# Side-chain replacements in a nanobody against a DUF6894 protein

The target is a DUF6894 domain-containing protein from Methylobacteriaceae.

Target sequence: MARYFFDVHDGSVHQFDDKGTEFDTLDEVREQAMRLLPDVARDQALHESGRNAYTVVVTDEDHHPVYSATLSLVGVWLIR

Starting nanobody, numbered sequentially along the chain: QLQLQESGPGLVKPSETLSLTCTVSGGSISGRAFAWGWIRQPPGKGLEWIGDIDHTGSTNYNPSLENRVTISVDTSKNQFSLKLSSVTAADTAVYYCARRFSIFKPGVGSFVRGQGTLVTVSS

The predicted pose of the binder on its target:
């Protein structure tokens, strides 16, 4: 069981995690990061124009990155 | 981009209710990713978490304040609010509205904060 910190970037705002969360396994850490990004995109994508990218970087207690994930949403008009 | 803007009276009389509103732009308060809340910093002291509310209406309050605090949301205006009843001079502080991810534990550094507004409790 170890503590991990999730920092989220959306191009304009950095969301820092100063308390962290304890996890039993790194696979649980990966799952949490992967669940977070679609929720962020759903809540924010309609308020941004063009391309959106949301990145989570997970660090351990020694500030070493252990996982990163990015979700990108890109829409283009196909009307001629 | 996300912006959090505090509004409300800067001066409140003792025993009355402190009332603040946070207007959110660049994001929706009705989504499940985030909880919305309030942090304060009394003069010369550290930051104190007050509480937050999530998309289901579920609230978490600091146990030291919970009998005086109400946090609510108005999704039609993309706003959330703080009411702190029965204030005293000890409630004088800079008040910040704040956003955290709903999966994060509440804490003073786990929030993205607005610029803050000073509220003075004085007769």

All structures and binding effects described here are computed predictions, not laboratory measurements.

## CDR1 and the far end of CDR3

Problem: How does G31Q+S110T, which alters the binder's CDR1 and CDR3 loops, compare with the starting design?

Solution: Predicted binding is reduced, so the start remains the running best. Binder G31 only grazes target R42 and D43, while the backbone of S110 hydrogen-bonds to target Q15. The variant cannot be placed reliably on the target, so its contacts are unknown and neither replacement can be singled out.

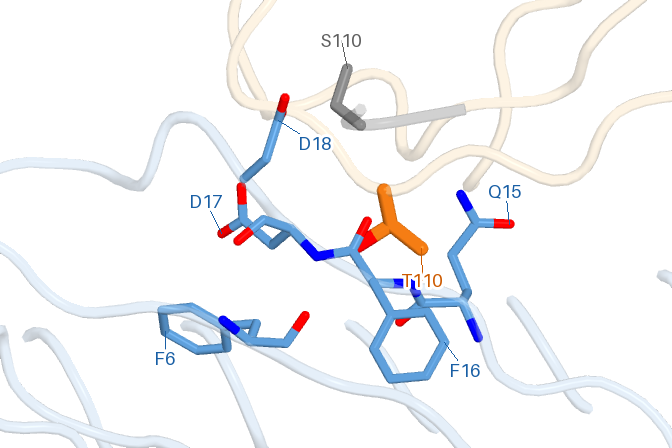
S110T is overlaid on the earlier pose, with the old side chain gray, the new one orange and target F6, Q15, F16, D17 and D18 blue. Here and below, any dashes link polar atoms that lie close in one sampled model; the text goes by what most predictions agree on, which may be fewer bonds.

Problem: What does S110Y do on its own?

Solution: It is predicted to diminish binding. With no dependable model of the complex, the fate of the bond to target Q15 is unclear. A bulky ring may not fit where the small serine sits.

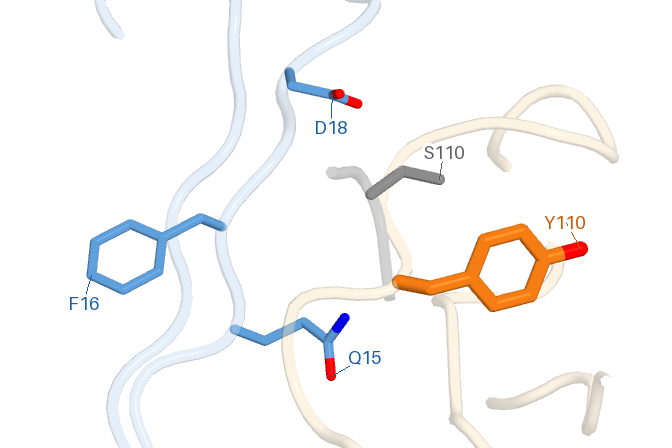
S110Y is superimposed on the earlier pose beside target Q15, F16 and D18.

Problem: How does CDR3 take to the lysines of V108K+S110K?

Solution: The design is inferior by the score. Binder V108 lightly brushes target D18, and S110 bonds to target Q15. Lysine could in principle pair with the aspartate, but the variant's placement is too uncertain to show any such pairing.

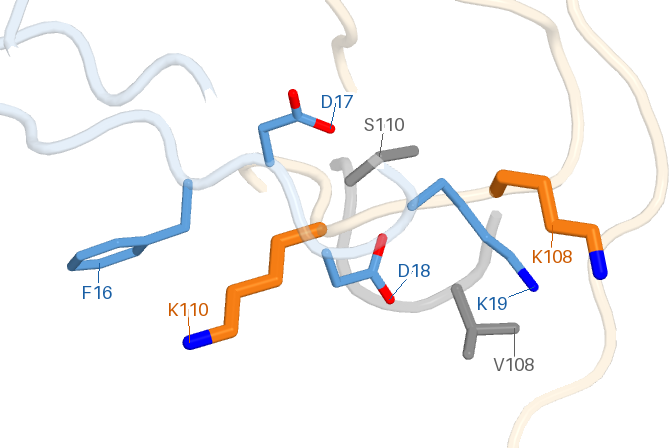
V108K+S110K is laid over the earlier pose near target F16, D17, D18 and K19.

Problem: What follows from G31R alone in CDR1?

Solution: Predicted binding is reduced. The glycine lies at the edge of target R42 and D43, and no reliable contacts emerge for the arginine. The loop may need glycine's flexibility or small size here.

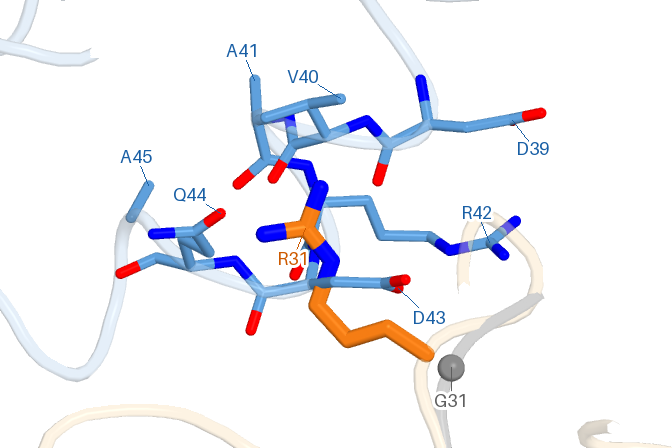
G31R is overlaid on the earlier pose along target D39 through A45.

Problem: How does G109H+F111Q fare in CDR3?

Solution: It is inferior by the score. In the running best, the G109 backbone hydrogen-bonds to target D18 and F111 skims target Q15. The new complex is uncertain, so contacts do not reveal which replacement matters.

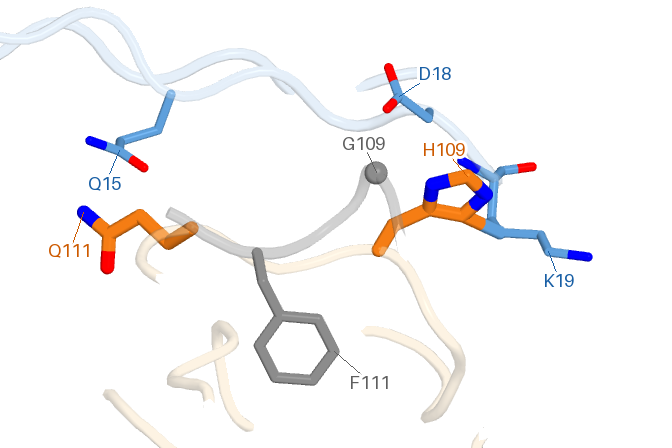
G109H+F111Q is shown with target Q15, D18 and K19.

Problem: What happens when A33N+G109F enlarges a small residue in each loop?

Solution: The pair is predicted to diminish binding. Binder A33 rests against D39 and V40 on a target helix, with its backbone bonded to target D43, while G109 bonds to target D18. The variant has no trustworthy placement. Crowding at the helix is plausible, but the phenylalanine could equally be responsible.

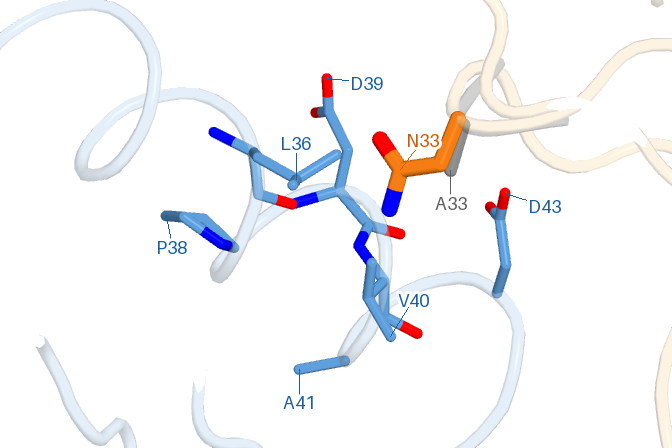
A33N is superimposed on the earlier pose among target L36, D39, V40 and D43.

Problem: What is the effect of replacing a glycine in each loop through G31K+G107Q?

Solution: Predicted binding is reduced. Both glycines make only glancing contact, G31 with target R42 and D43, and G107 with target D18 and K19. The new contacts are unresolved. Every design with a long side chain at binder position 31 has lost ground, although G107Q may contribute here.

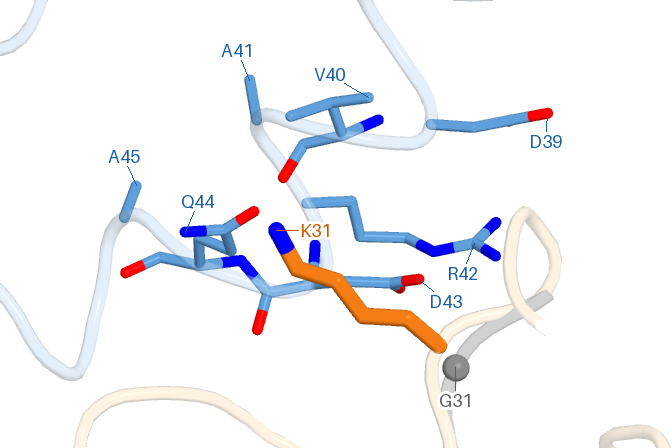
G31K is laid over the earlier pose beside target D39 through A45.

## The target helix and its neighboring strand

Problem: How does the added positive charge of A33R+F34K affect CDR1?

Solution: The design is inferior by the score. Binder A33 and F34 together cover target D39, V40, D43 and Q44, and their replacements yield no convincing complex. Despite the nearby acids, long charged side chains are probably poor partners for the nonpolar target V40.

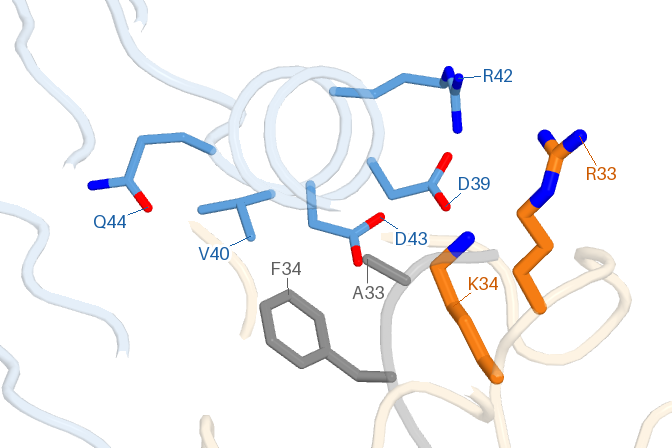
A33R+F34K appears with target D39, V40, R42, D43 and Q44.

Problem: What does F101W+I103N do in CDR3?

Solution: It is predicted to diminish binding. Binder F101 nestles among target V8, Q15, L36 and V40, and I103 leans on target Q32 and L36. The variant's position is uncertain. Tryptophan may be too large for this mostly hydrophobic patch, asparagine too polar, or both.

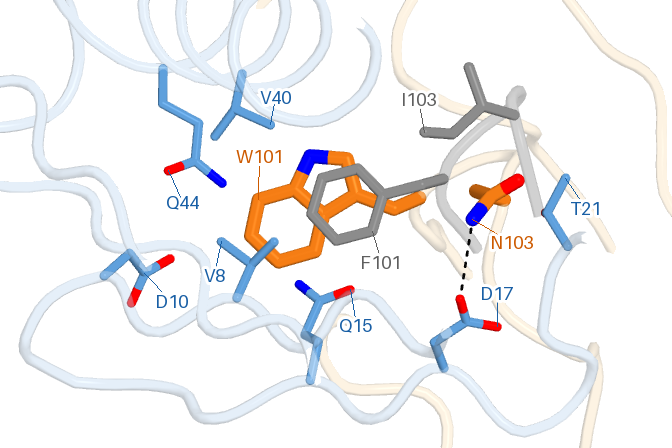
F101W+I103N is shown near target V8, Q15, D17, V40 and Q44.

Problem: How does the CDR1 pair G27D+R32H compare with the running best?

Solution: Predicted binding is reduced. Binder G27 just reaches target D43 and H47. Binder R32 forms a salt bridge with target D39 and a backbone hydrogen bond to D43, but also lies against the target's like-charged R42. Without a reliable new complex, the loss cannot be assigned to either replacement.

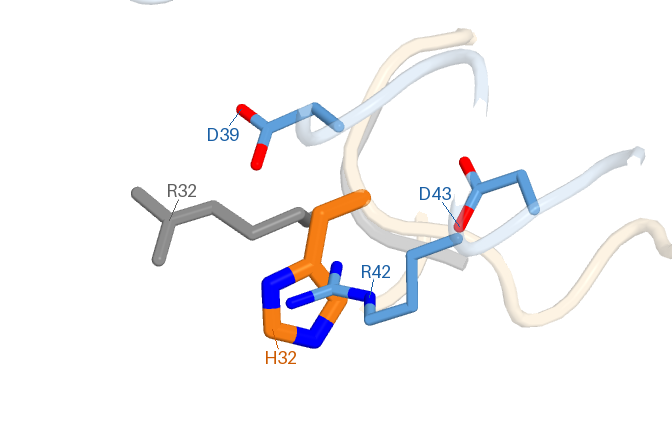
R32H is overlaid on the earlier pose facing target D39, R42 and D43.

Problem: What about the opposite charge at binder position 27, with G27K alone?

Solution: This design is also inferior by the score. The lysine's contacts cannot be established. A long, charged side chain may be hard to accommodate where glycine approaches target D43 and H47.

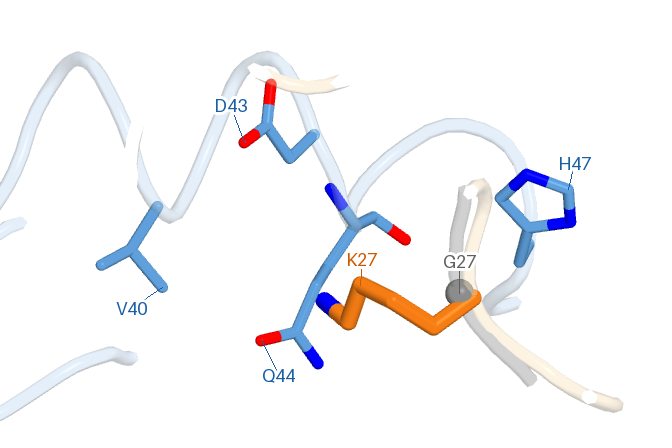
G27K is superimposed on the earlier pose near target V40, D43, Q44 and H47.

Problem: What results from R32P+F111M, spanning CDR1 and CDR3?

Solution: Predicted binding is essentially unchanged, and the pair is not kept. Binder P32 still lies against target D39 and R42, but loses the salt bridge and, having no backbone NH, the bond to D43. The repulsion from target R42 also disappears, which may compensate. Binder M111 grazes target Q15 as phenylalanine does. Elsewhere, binder F104 gains contact with target Q15, and the P106 backbone bonds to target K19.

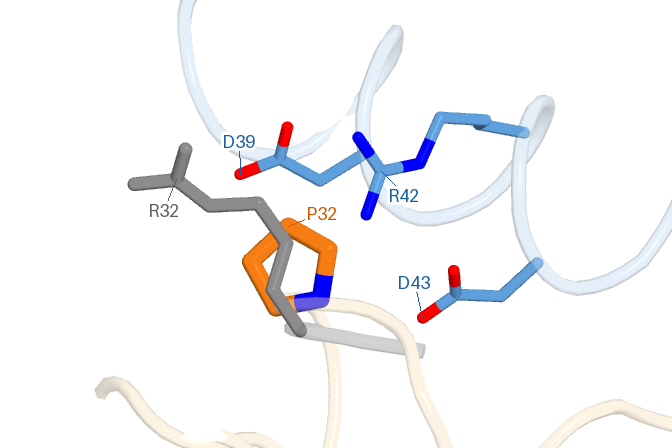
R32P is shown against target D39, R42 and D43.

Problem: How does R32E+R99N, which removes an arginine from each loop, fare?

Solution: It is predicted to diminish binding. It replaces the side chain that pairs with target D39 and the one that hydrogen-bonds to target Q15 and Q44. Glutamate might be repelled by the helix's aspartates, but the complex is too uncertain to show this, and R99N may share responsibility.

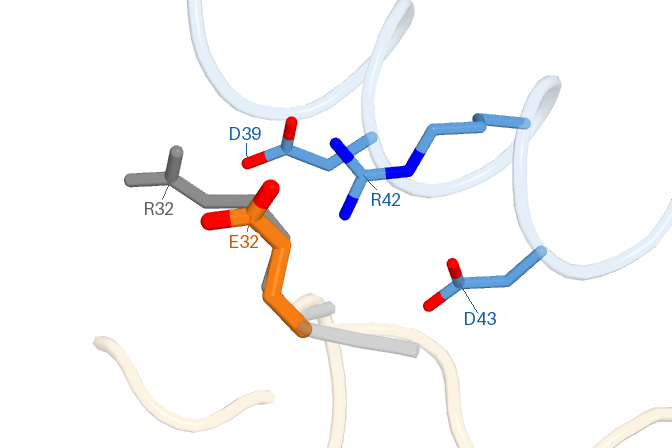
R32E is laid over the earlier pose beside target D39, R42 and D43.

Problem: What does G27T do in CDR1?

Solution: Predicted binding is about unchanged, so the start is still the running best. Where glycine hardly meets the target, threonine hydrogen-bonds to the backbone of target D43, while binder R32 stops packing against target R42. Position 27 appears to tolerate a small neutral side chain better than lysine, though the added bond brings no net gain.

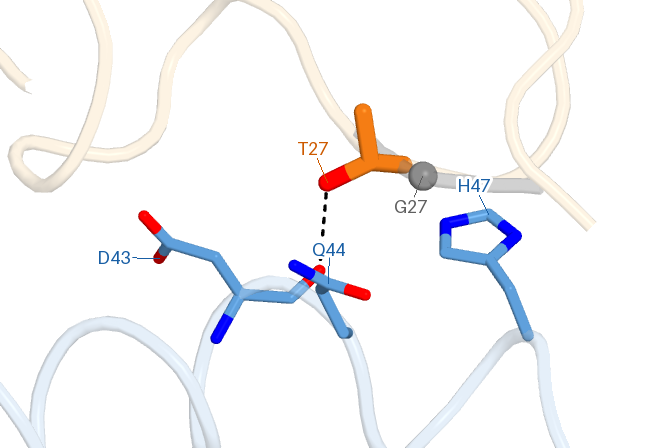
G27T appears with target D43, Q44 and H47.

Problem: How does R99W+F101L in CDR3 compare?

Solution: It is predicted to boost binding greatly and becomes the running best. Binder W99 trades arginine's hydrogen bonds with target Q15 and Q44 for packing against V13 and Q15. Binder L101 keeps phenylalanine's contacts with target V8, Q15 and L36 but gives up V40.

The surrounding interface shifts as well. Binder G26 gains a backbone-to-backbone hydrogen bond with target A45, I103 reaches target F6, and F104 meets target Q15. Meanwhile, binder F34 leaves target V40, V112 leaves target V13, and S110 loses its bond to target Q15. A broad ring beside a smaller hydrophobic residue may seat the loop better, but neither replacement is tested alone.

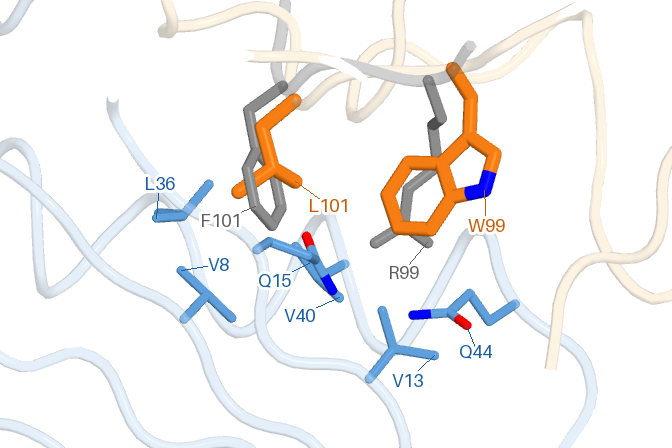
R99W+F101L is shown among target V8, V13, Q15, L36, V40 and Q44.

## The target loops around K19 and A45

Problem: With W99 and L101 carried forward, what does K105P do in CDR3?

Solution: Predicted binding is sharply reduced, so lysine stays. Binder K105 lies against target K19 and near the like-charged target R3. Proline keeps the K19 contact and removes the repulsion, so the contacts do not explain the loss. Its rigid ring may restrict the shape CDR3 can adopt.

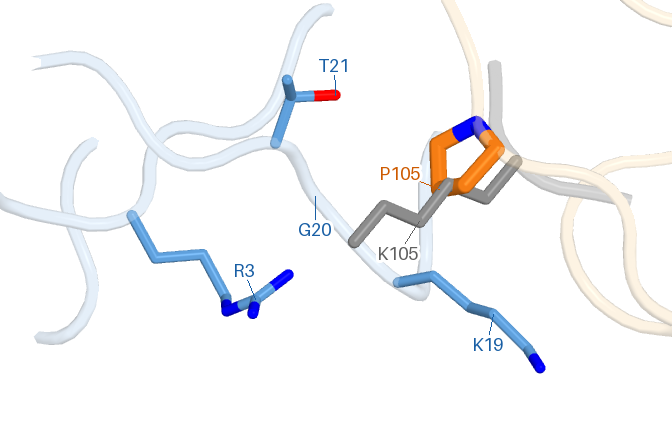
K105P appears beside target R3, K19, G20 and T21.

Problem: How does G107S, a little further along CDR3, fare?

Solution: It is superior by the score and becomes the running best. Glycine only brushes target K19, whereas serine fits against target D18 and K19 and hydrogen-bonds to D18. Binder S110 also gains hydrogen bonds to the backbone of target F16 and D18. A small hydroxyl side chain seems to suit this polar loop and may steady its neighbors.

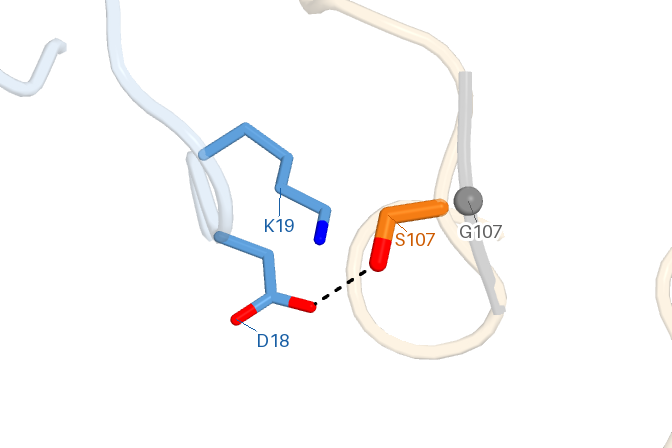
G107S is shown with target D18 and K19.

Problem: With S107 retained, what comes of G26R+G109H in CDR1 and CDR3?

Solution: Predicted binding is improved, and both replacements are kept. Binder R26 preserves the backbone bond to target A45, adds packing against it and forms a salt bridge with target E48. Binder H109 rests on target F16 and D18, which glycine scarcely reaches. Either replacement could supply the gain. G109H also appears in the inferior G109H+F111Q design, so its partner replacement or the surrounding interface probably matters.

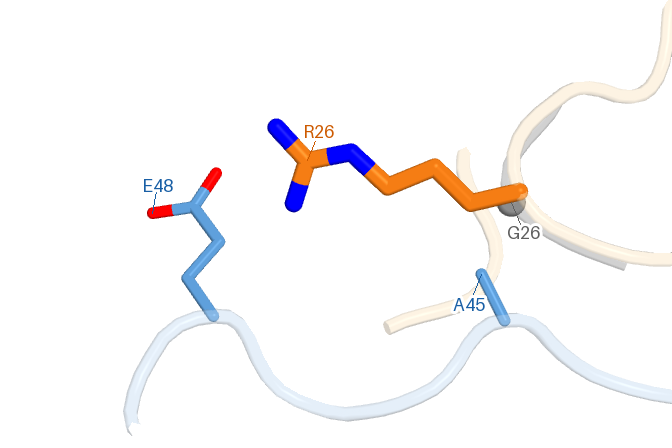
G26R is shown beside target A45 and E48.

## The whole interface

The best design overall carries G26R+R99W+F101L+G107S+G109H and is far superior to the start by the score.

Its sequence: QLQLQESGPGLVKPSETLSLTCTVSRGSISGRAFAWGWIRQPPGKGLEWIGDIDHTGSTNYNPSLENRVTISVDTSKNQFSLKLSSVTAADTAVYYCAWRLSIFKPSVHSFVRGQGTLVTVSS

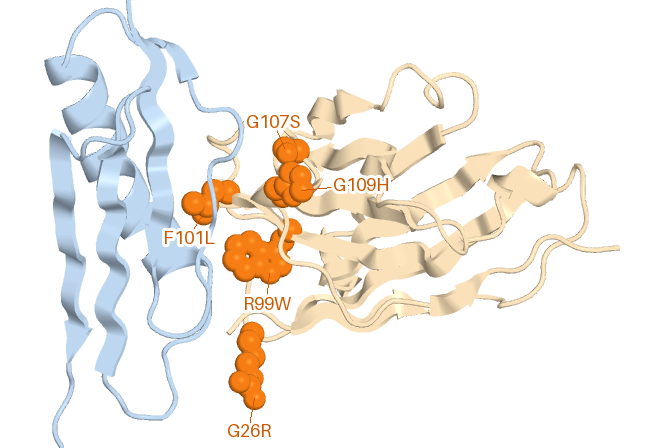
The final complex has the target in pale blue and the binder in pale orange, with side chains that differ from the start as orange spheres.

The predictions favor a hydrophobic center in CDR3. Binder W99 and L101, supported as a pair, cover target V8, V13, Q15 and L36, while I103 and F104 extend the packing to target F6. Along the target loop from F16 to K19, they favor small hydrogen-bonding serines at binder positions 107 and 110. Binder H109 on that loop is favored together with R26, whose positive charge meets target E48. Against the target helix, the best design retains a flexible G31, a small A33 and an aromatic F34.

The predictions argue most strongly against proline at binder position 105, and also against long side chains at 31, lysine at 27 and tyrosine at 110. Paired positive charges at 33 and 34 are disfavored, as is F101W+I103N. An acidic target residue nearby is not reason enough to add lysine or arginine, since most such designs reduce predicted binding.